# Reading a nanobody interface through its mutations

The target is a lipoprotein from Actinomycetes, possibly a single domain of it.

Target sequence: MFPRHRLIGFCGLPGAAALGRLGIGDPRARAAEIEKVAHTYAAGREPLPVLELLAVVANATAGPDGRYRSRTPAATIRRFHQLARSRRALLLLNIQPGRAASLDEVKALRGWLVHPDVGIALDPEWEMGPGEIPGRTFGHTSGQELTAVARWLSRLVERHDLPTKPLVFHQVAPSVLRDEAALRPQPGVALIKSVDGIGSPGLKRATWRRLVSRLPDGVHSGFKLFYEEDAEGGRLMTPKEVLALTPRPEYVMYE

The binder is a nanobody of 122 residues, with binding loops CDR1, CDR2 and CDR3.

Starting sequence: DVQLVESGGGLVQPGGSLRLSCAASGFTSSRGLMGWFRQAPGKEREFIGAINLRFGFPFYAVSVKGRFTISRDNSKNTLYLQMNSLRPEDTAVYYCAAKYYNFSDEDYFRYWGQGTLVTVSS

The site on the target combines loop residues, including Trp126, Phe138 and Ile198, with helices and strands bearing Phe226 and the acidic Glu229, Glu232 and Glu255. Numbering is sequential along each chain and follows no antibody scheme.

All structures and outcomes here are a model's predictions, plausible but untested by experiment. Each candidate is compared with its parent sequence, the best design so far.

## 1. Position 31

Q: Tighter or looser binding after mutating arginine 31 to valine?

A: Far looser, the model predicts. In CDR1, Arg31 forms salt bridges with target Glu229 and Glu255, rests against Phe226 and hydrogen-bonds to the Ala18 backbone. The valine candidate has no reliable bound pose, so its contacts cannot show what causes the drop.

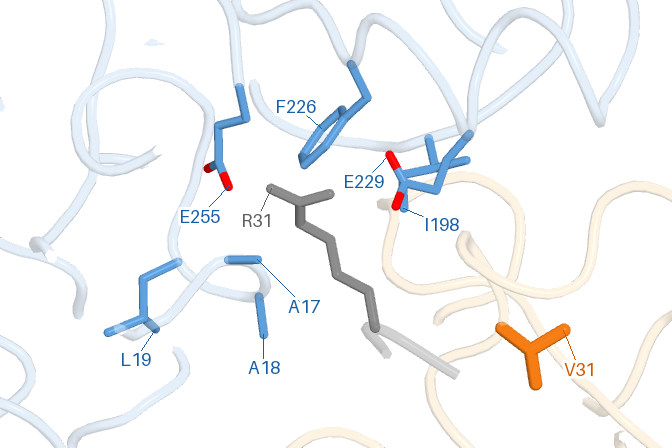
Arginine 31 (gray) to valine (orange), overlaid on the parent's pose, with target Phe226, Glu229 and Glu255 (blue). Each close-up shows one of several predicted models, with close polar atoms joined by dashes; the text goes by what most predictions agree on, which may be fewer bonds.

## 2. Position 59

Q: Does phenylalanine 59 to tyrosine make this nanobody a better binder?

A: No, predicted binding is about the same. Either ring at this CDR2 position lies against target Arg136, and the added hydroxyl finds no new partner.

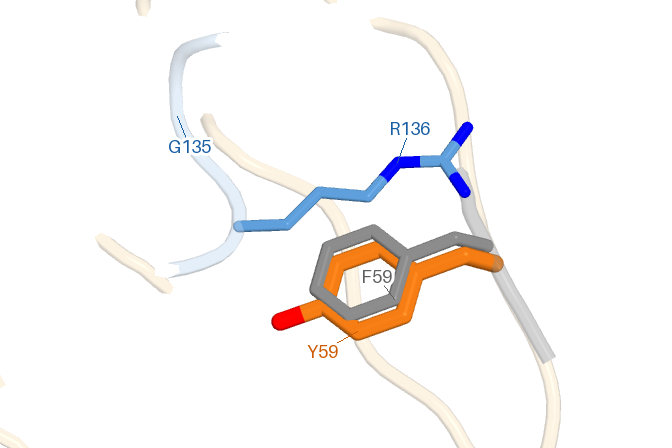
Phenylalanine 59 to tyrosine, with target Gly135 and Arg136.

## 3. Positions 52 and 54

Q: Do asparagine 52 to serine and arginine 54 to tryptophan make the complex less stable?

A: Yes, far less stable in the model. In CDR2, Asn52 hydrogen-bonds to the target's Gly135 backbone. Binder Arg54 lies against target Leu19 and Trp126 while bonding to Gln96 and the Ala58 backbone. Short serine and bulky tryptophan probably cannot reproduce this network, but no dependable pose emerges, and neither mutation can be blamed alone.

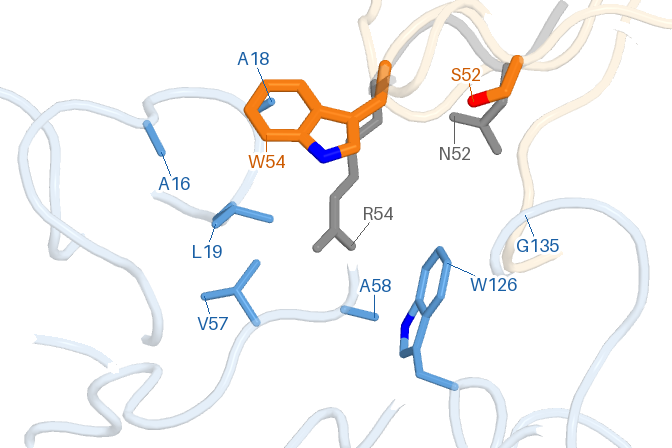
Asparagine 52 to serine and arginine 54 to tryptophan, with target Leu19, Ala58, Trp126 and Gly135.

## 4. Position 26

Q: Consider glycine 26 to proline. Does it raise, lower or preserve binding?

A: It preserves predicted binding. Both residues only graze target Glu232, so this edge of CDR1 seems to tolerate a stiffer backbone. Elsewhere, binder Glu106 switches its hydrogen bond from target Ser175 to Thr137.

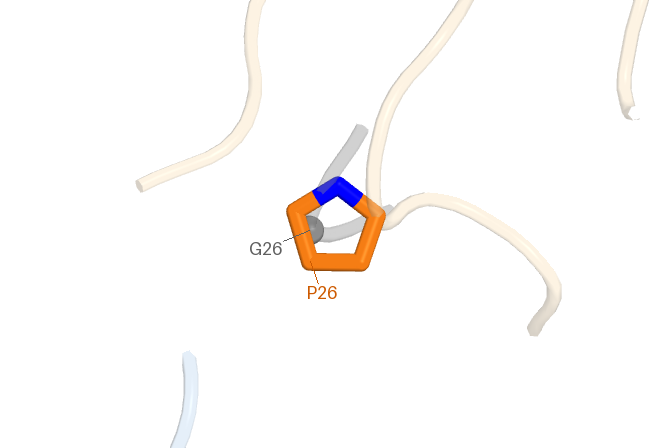
Glycine 26 to proline, with no target residue close enough to draw.

## 5. Position 59

Q: Is the phenylalanine 59 to isoleucine candidate better, worse or tied?

A: Worse, by prediction. Isoleucine still touches target Arg136, but binder Asn102 loses its hydrogen bond to Glu125 and its contact with Phe226. Since tyrosine is tolerated, a flat ring may suit the arginine's surface better than a branched chain does.

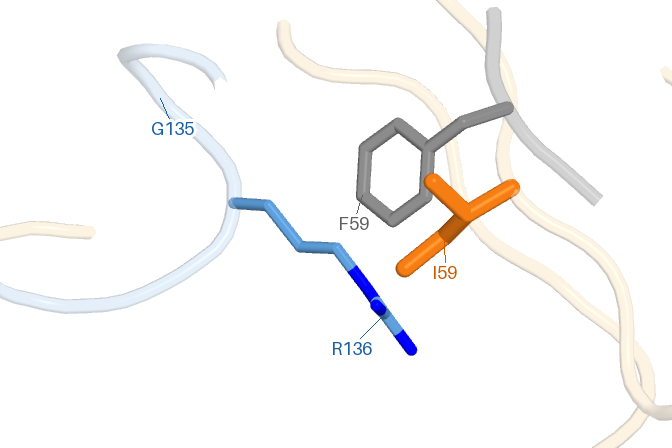
Phenylalanine 59 to isoleucine, with target Gly135 and Arg136.

## 6. Position 31

Q: Would the arginine 31 to lysine candidate bind more weakly than the parent sequence, or more strongly?

A: Probably neither; the predictions are roughly equal. Lysine is also long and positive. It keeps the salt bridges to target Glu229 and Glu255 and the backbone bond to Ala18, and also touches Ile198.

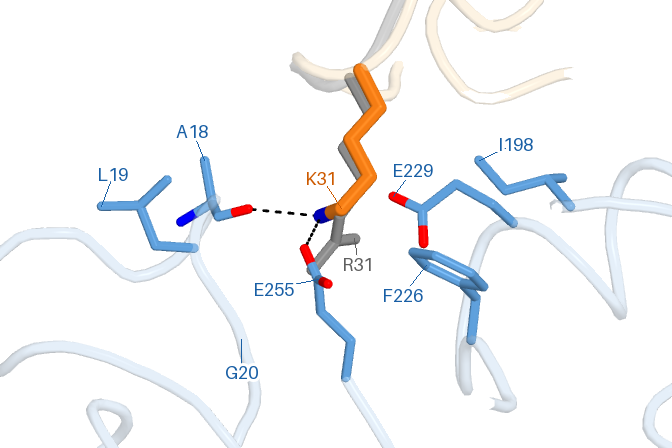
Arginine 31 to lysine, with target Ala18, Ile198, Glu229 and Glu255.

## 7. Position 31

Q: Tighter or looser binding after arginine 31 to glycine?

A: Neither, really, in the model. Glycine makes no lasting target contact, and binder Ser29 lets go of Glu229. New hydrogen bonds may compensate, from binder Tyr101 to the target's Glu125 backbone and from binder Asn102 to Asp196. The salt bridges thus look dispensable, and valine's problem may instead be its branched shape.

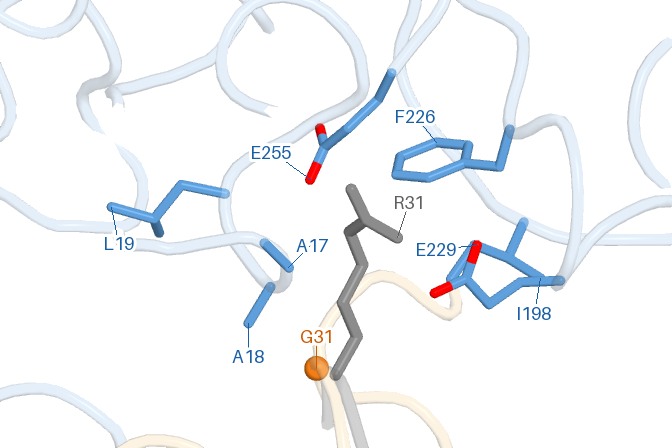
Arginine 31 to glycine, with target Phe226, Glu229 and Glu255.

## 8. Positions 57 and 102

Q: Do phenylalanine 57 to serine and asparagine 102 to histidine make a better binder?

A: Yes, they are predicted to. In CDR2, Phe57 leans on target Thr61, whereas serine only brushes Ala60. In CDR3, histidine keeps asparagine's hydrogen bonds to target Glu125 and the Ile198 backbone, and its packing against Ile198 and Phe226. These contacts do not explain the gain or assign it to either mutation. Both enter the parent sequence.

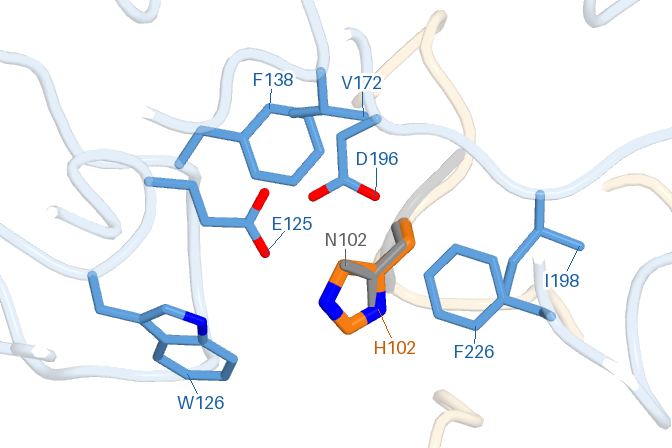
Asparagine 102 to histidine, with target Glu125, Trp126, Ile198 and Phe226.

## 9. Position 103

Q: Does phenylalanine 103 to threonine make the association less stable?

A: No, the modelled association becomes more stable. The CDR3 ring sits against target Ile198, while threonine only skims Phe138, Val172 and Ile198. Binder His102 now reaches target Trp126, and binder Arg31 reaches Ile198, so less bulk may let other residues settle in. Thr103 is carried forward.

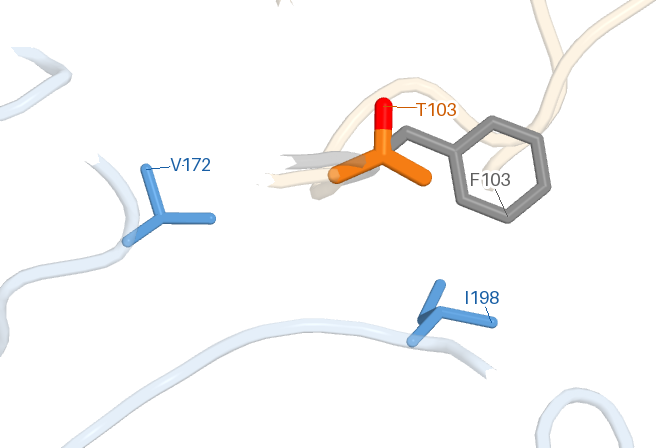
Phenylalanine 103 to threonine, with target Val172 and Ile198.

## 10. Positions 31 and 100

Q: Consider arginine 31 to lysine with tyrosine 100 to arginine. Does the pair raise, lower or preserve binding?

A: It lowers predicted binding sharply. Lys31 retains the old contacts. In CDR3, Tyr100 lies against target Ile198, Glu229 and Glu232 and hydrogen-bonds to the last. Arg100 keeps Ile198 and forms a salt bridge with Glu232, but loses the packing against both glutamates. Lysine alone is neutral in candidate 6, on an earlier parent, so losing the tyrosine is the likelier cause.

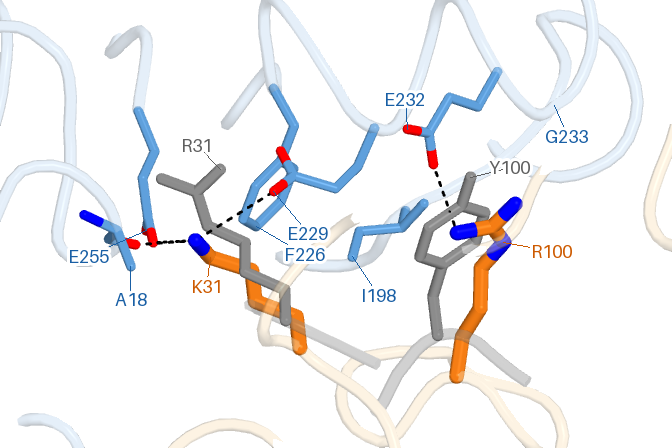
Arginine 31 to lysine and tyrosine 100 to arginine, with target Ile198, Glu229, Glu232 and Glu255.

## 11. Position 102

Q: Which tag fits histidine 102 to asparagine: better, worse or tie?

A: A predicted tie. Asparagine keeps the backbone bond to target Ile198, bonds to Asp196 in place of Glu125, and gives up histidine's packing. This hints that Ser57 matters more in candidate 8, although position 103 now differs. The parent sequence keeps His102.

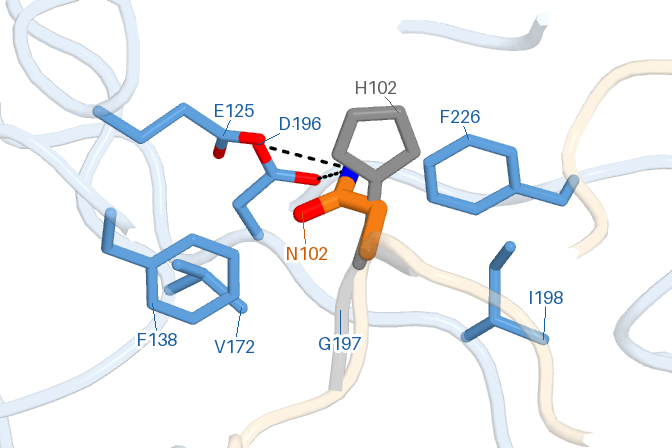
Histidine 102 to asparagine, with target Glu125, Asp196 and Ile198.

## 12. Position 100

Q: Would tyrosine 100 to leucine give weaker or stronger binding than the parent sequence?

A: Much weaker, the model suggests. Leucine scarcely reaches target Ile198 and loses Glu229 and Glu232, while binder Tyr101 slips off Trp126 and Gly135. Hydrophobicity alone seems no substitute for a broad ring tipped with a hydroxyl.

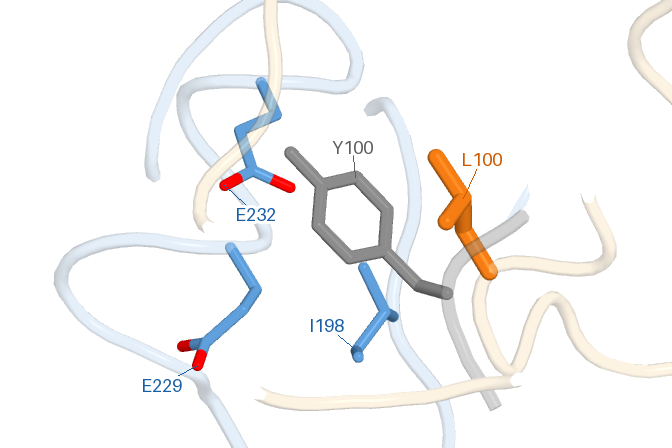
Tyrosine 100 to leucine, with target Ile198, Glu229 and Glu232.

## 13. Positions 55 and 106

Q: Tighter or looser binding after phenylalanine 55 to leucine and glutamate 106 to proline?

A: Looser, as computed. In CDR2, Phe55 nestles among target Ala58, Asn59, Ala60, Trp126, Pro134 and Gly135; leucine keeps only Asn59 and Ala60. In CDR3, proline gives up Glu106's hydrogen bonds to target Thr137 and the Phe138 backbone. Either loss could contribute.

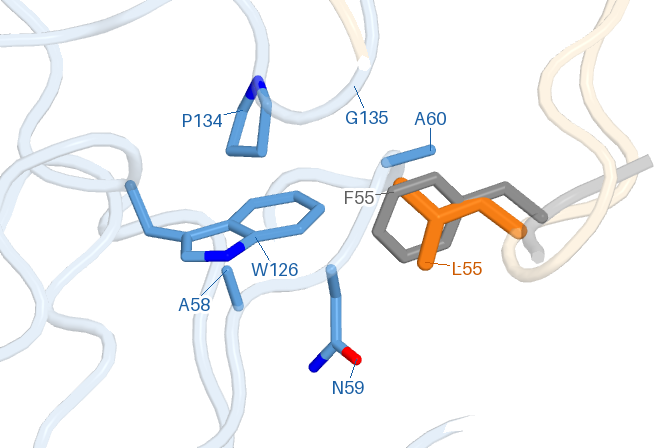
Phenylalanine 55 to leucine, with target Asn59, Ala60, Trp126 and Pro134.

## 14. Position 30

Q: Does serine 30 to asparagine make a better binder?

A: No, expected binding is essentially unchanged. Both small polar residues touch target Ala18 from CDR1, and the amide adds no hydrogen bond to the target.

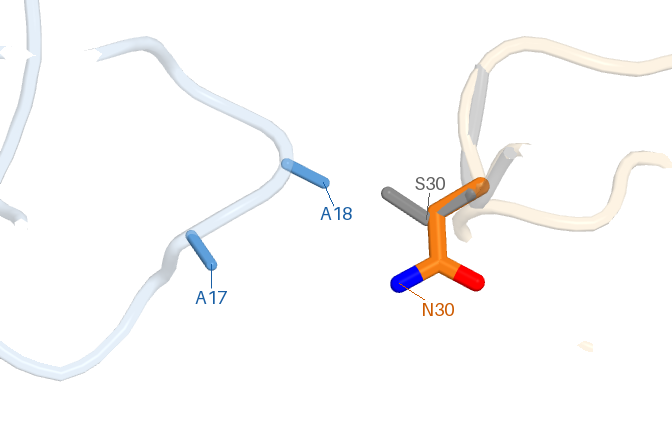
Serine 30 to asparagine, with target Ala17 and Ala18.

## 15. Position 55

Q: Does phenylalanine 55 to asparagine make the association less stable?

A: Yes, predicted stability falls steeply. Asparagine touches target Ala60 and hydrogen-bonds to the Pro134 backbone, but loses the ring's wider packing, including Trp126. A small polar group apparently cannot cover this largely nonpolar patch.

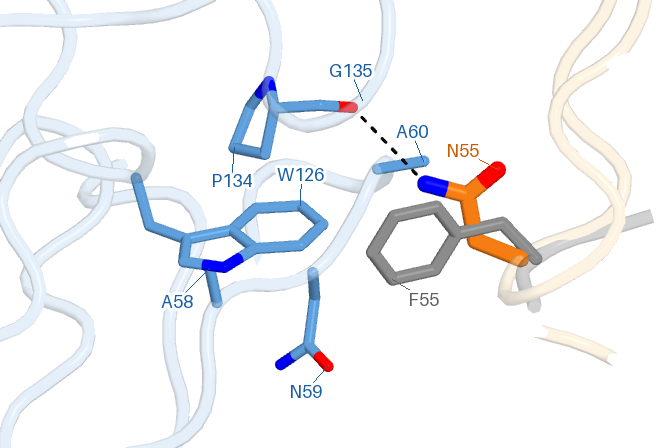
Phenylalanine 55 to asparagine, with target Ala60, Trp126 and Pro134.

## 16. Position 99

Q: Consider lysine 99 to threonine. Does it raise, lower or preserve binding?

A: It raises predicted binding. Neither residue at this CDR3 position holds a contact with the target, but the pose shifts. Binder Thr28 gains hydrogen bonds to target Glu232, binder Tyr101 trades Trp126 for Val172, and binder Arg31 loses its salt bridge to Glu229. The benefit is probably indirect, perhaps through loop shape. Thr99 is kept.

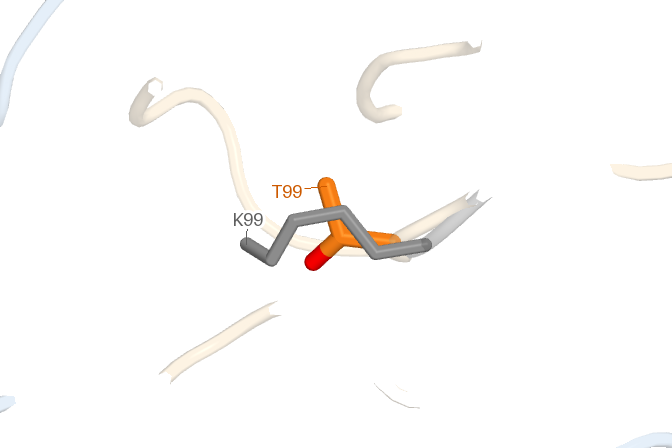
Lysine 99 to threonine, with no target residue close enough to draw.

## The resulting design

Candidate 16 ranks highest, with predicted binding far better than the start. It carries phenylalanine 57 to serine, lysine 99 to threonine, asparagine 102 to histidine and phenylalanine 103 to threonine.

Final sequence: DVQLVESGGGLVQPGGSLRLSCAASGFTSSRGLMGWFRQAPGKEREFIGAINLRFGSPFYAVSVKGRFTISRDNSKNTLYLQMNSLRPEDTAVYYCAATYYHTSDEDYFRYWGQGTLVTVSS

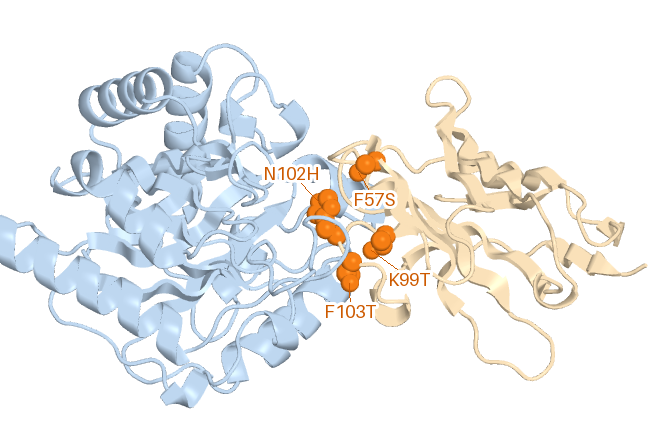
The final complex, with the target pale blue, the binder pale orange and side chains that differ from the start as orange spheres.

## What this target wants

The predictions favor aromatic anchors on the binder: Phe55 against the target patch around Trp126 and Pro134, and Tyr100 across target Ile198, Glu229 and Glu232. They also favor a ring at position 59 beside target Arg136, and keeping the hydrogen-bonding Asn52 and Arg54, which are tested only together.

In CDR3, threonine is preferred to lysine at 99 and to phenylalanine at 103, while 102 accepts histidine or asparagine before the pose shifts. In the final pose, binder Tyr101 contacts target Phe138, Val172 and Ile198, binder His102 meets Trp126 and Gly135, and binder Thr103 meets Thr137 and Phe138.

The predictions argue against valine at 31, isoleucine at 59, asparagine at 55, and leucine or probably arginine at 100. Despite the site's acidic residues, they favor well-fitted rings and hydrogen bonds over extra positive charge.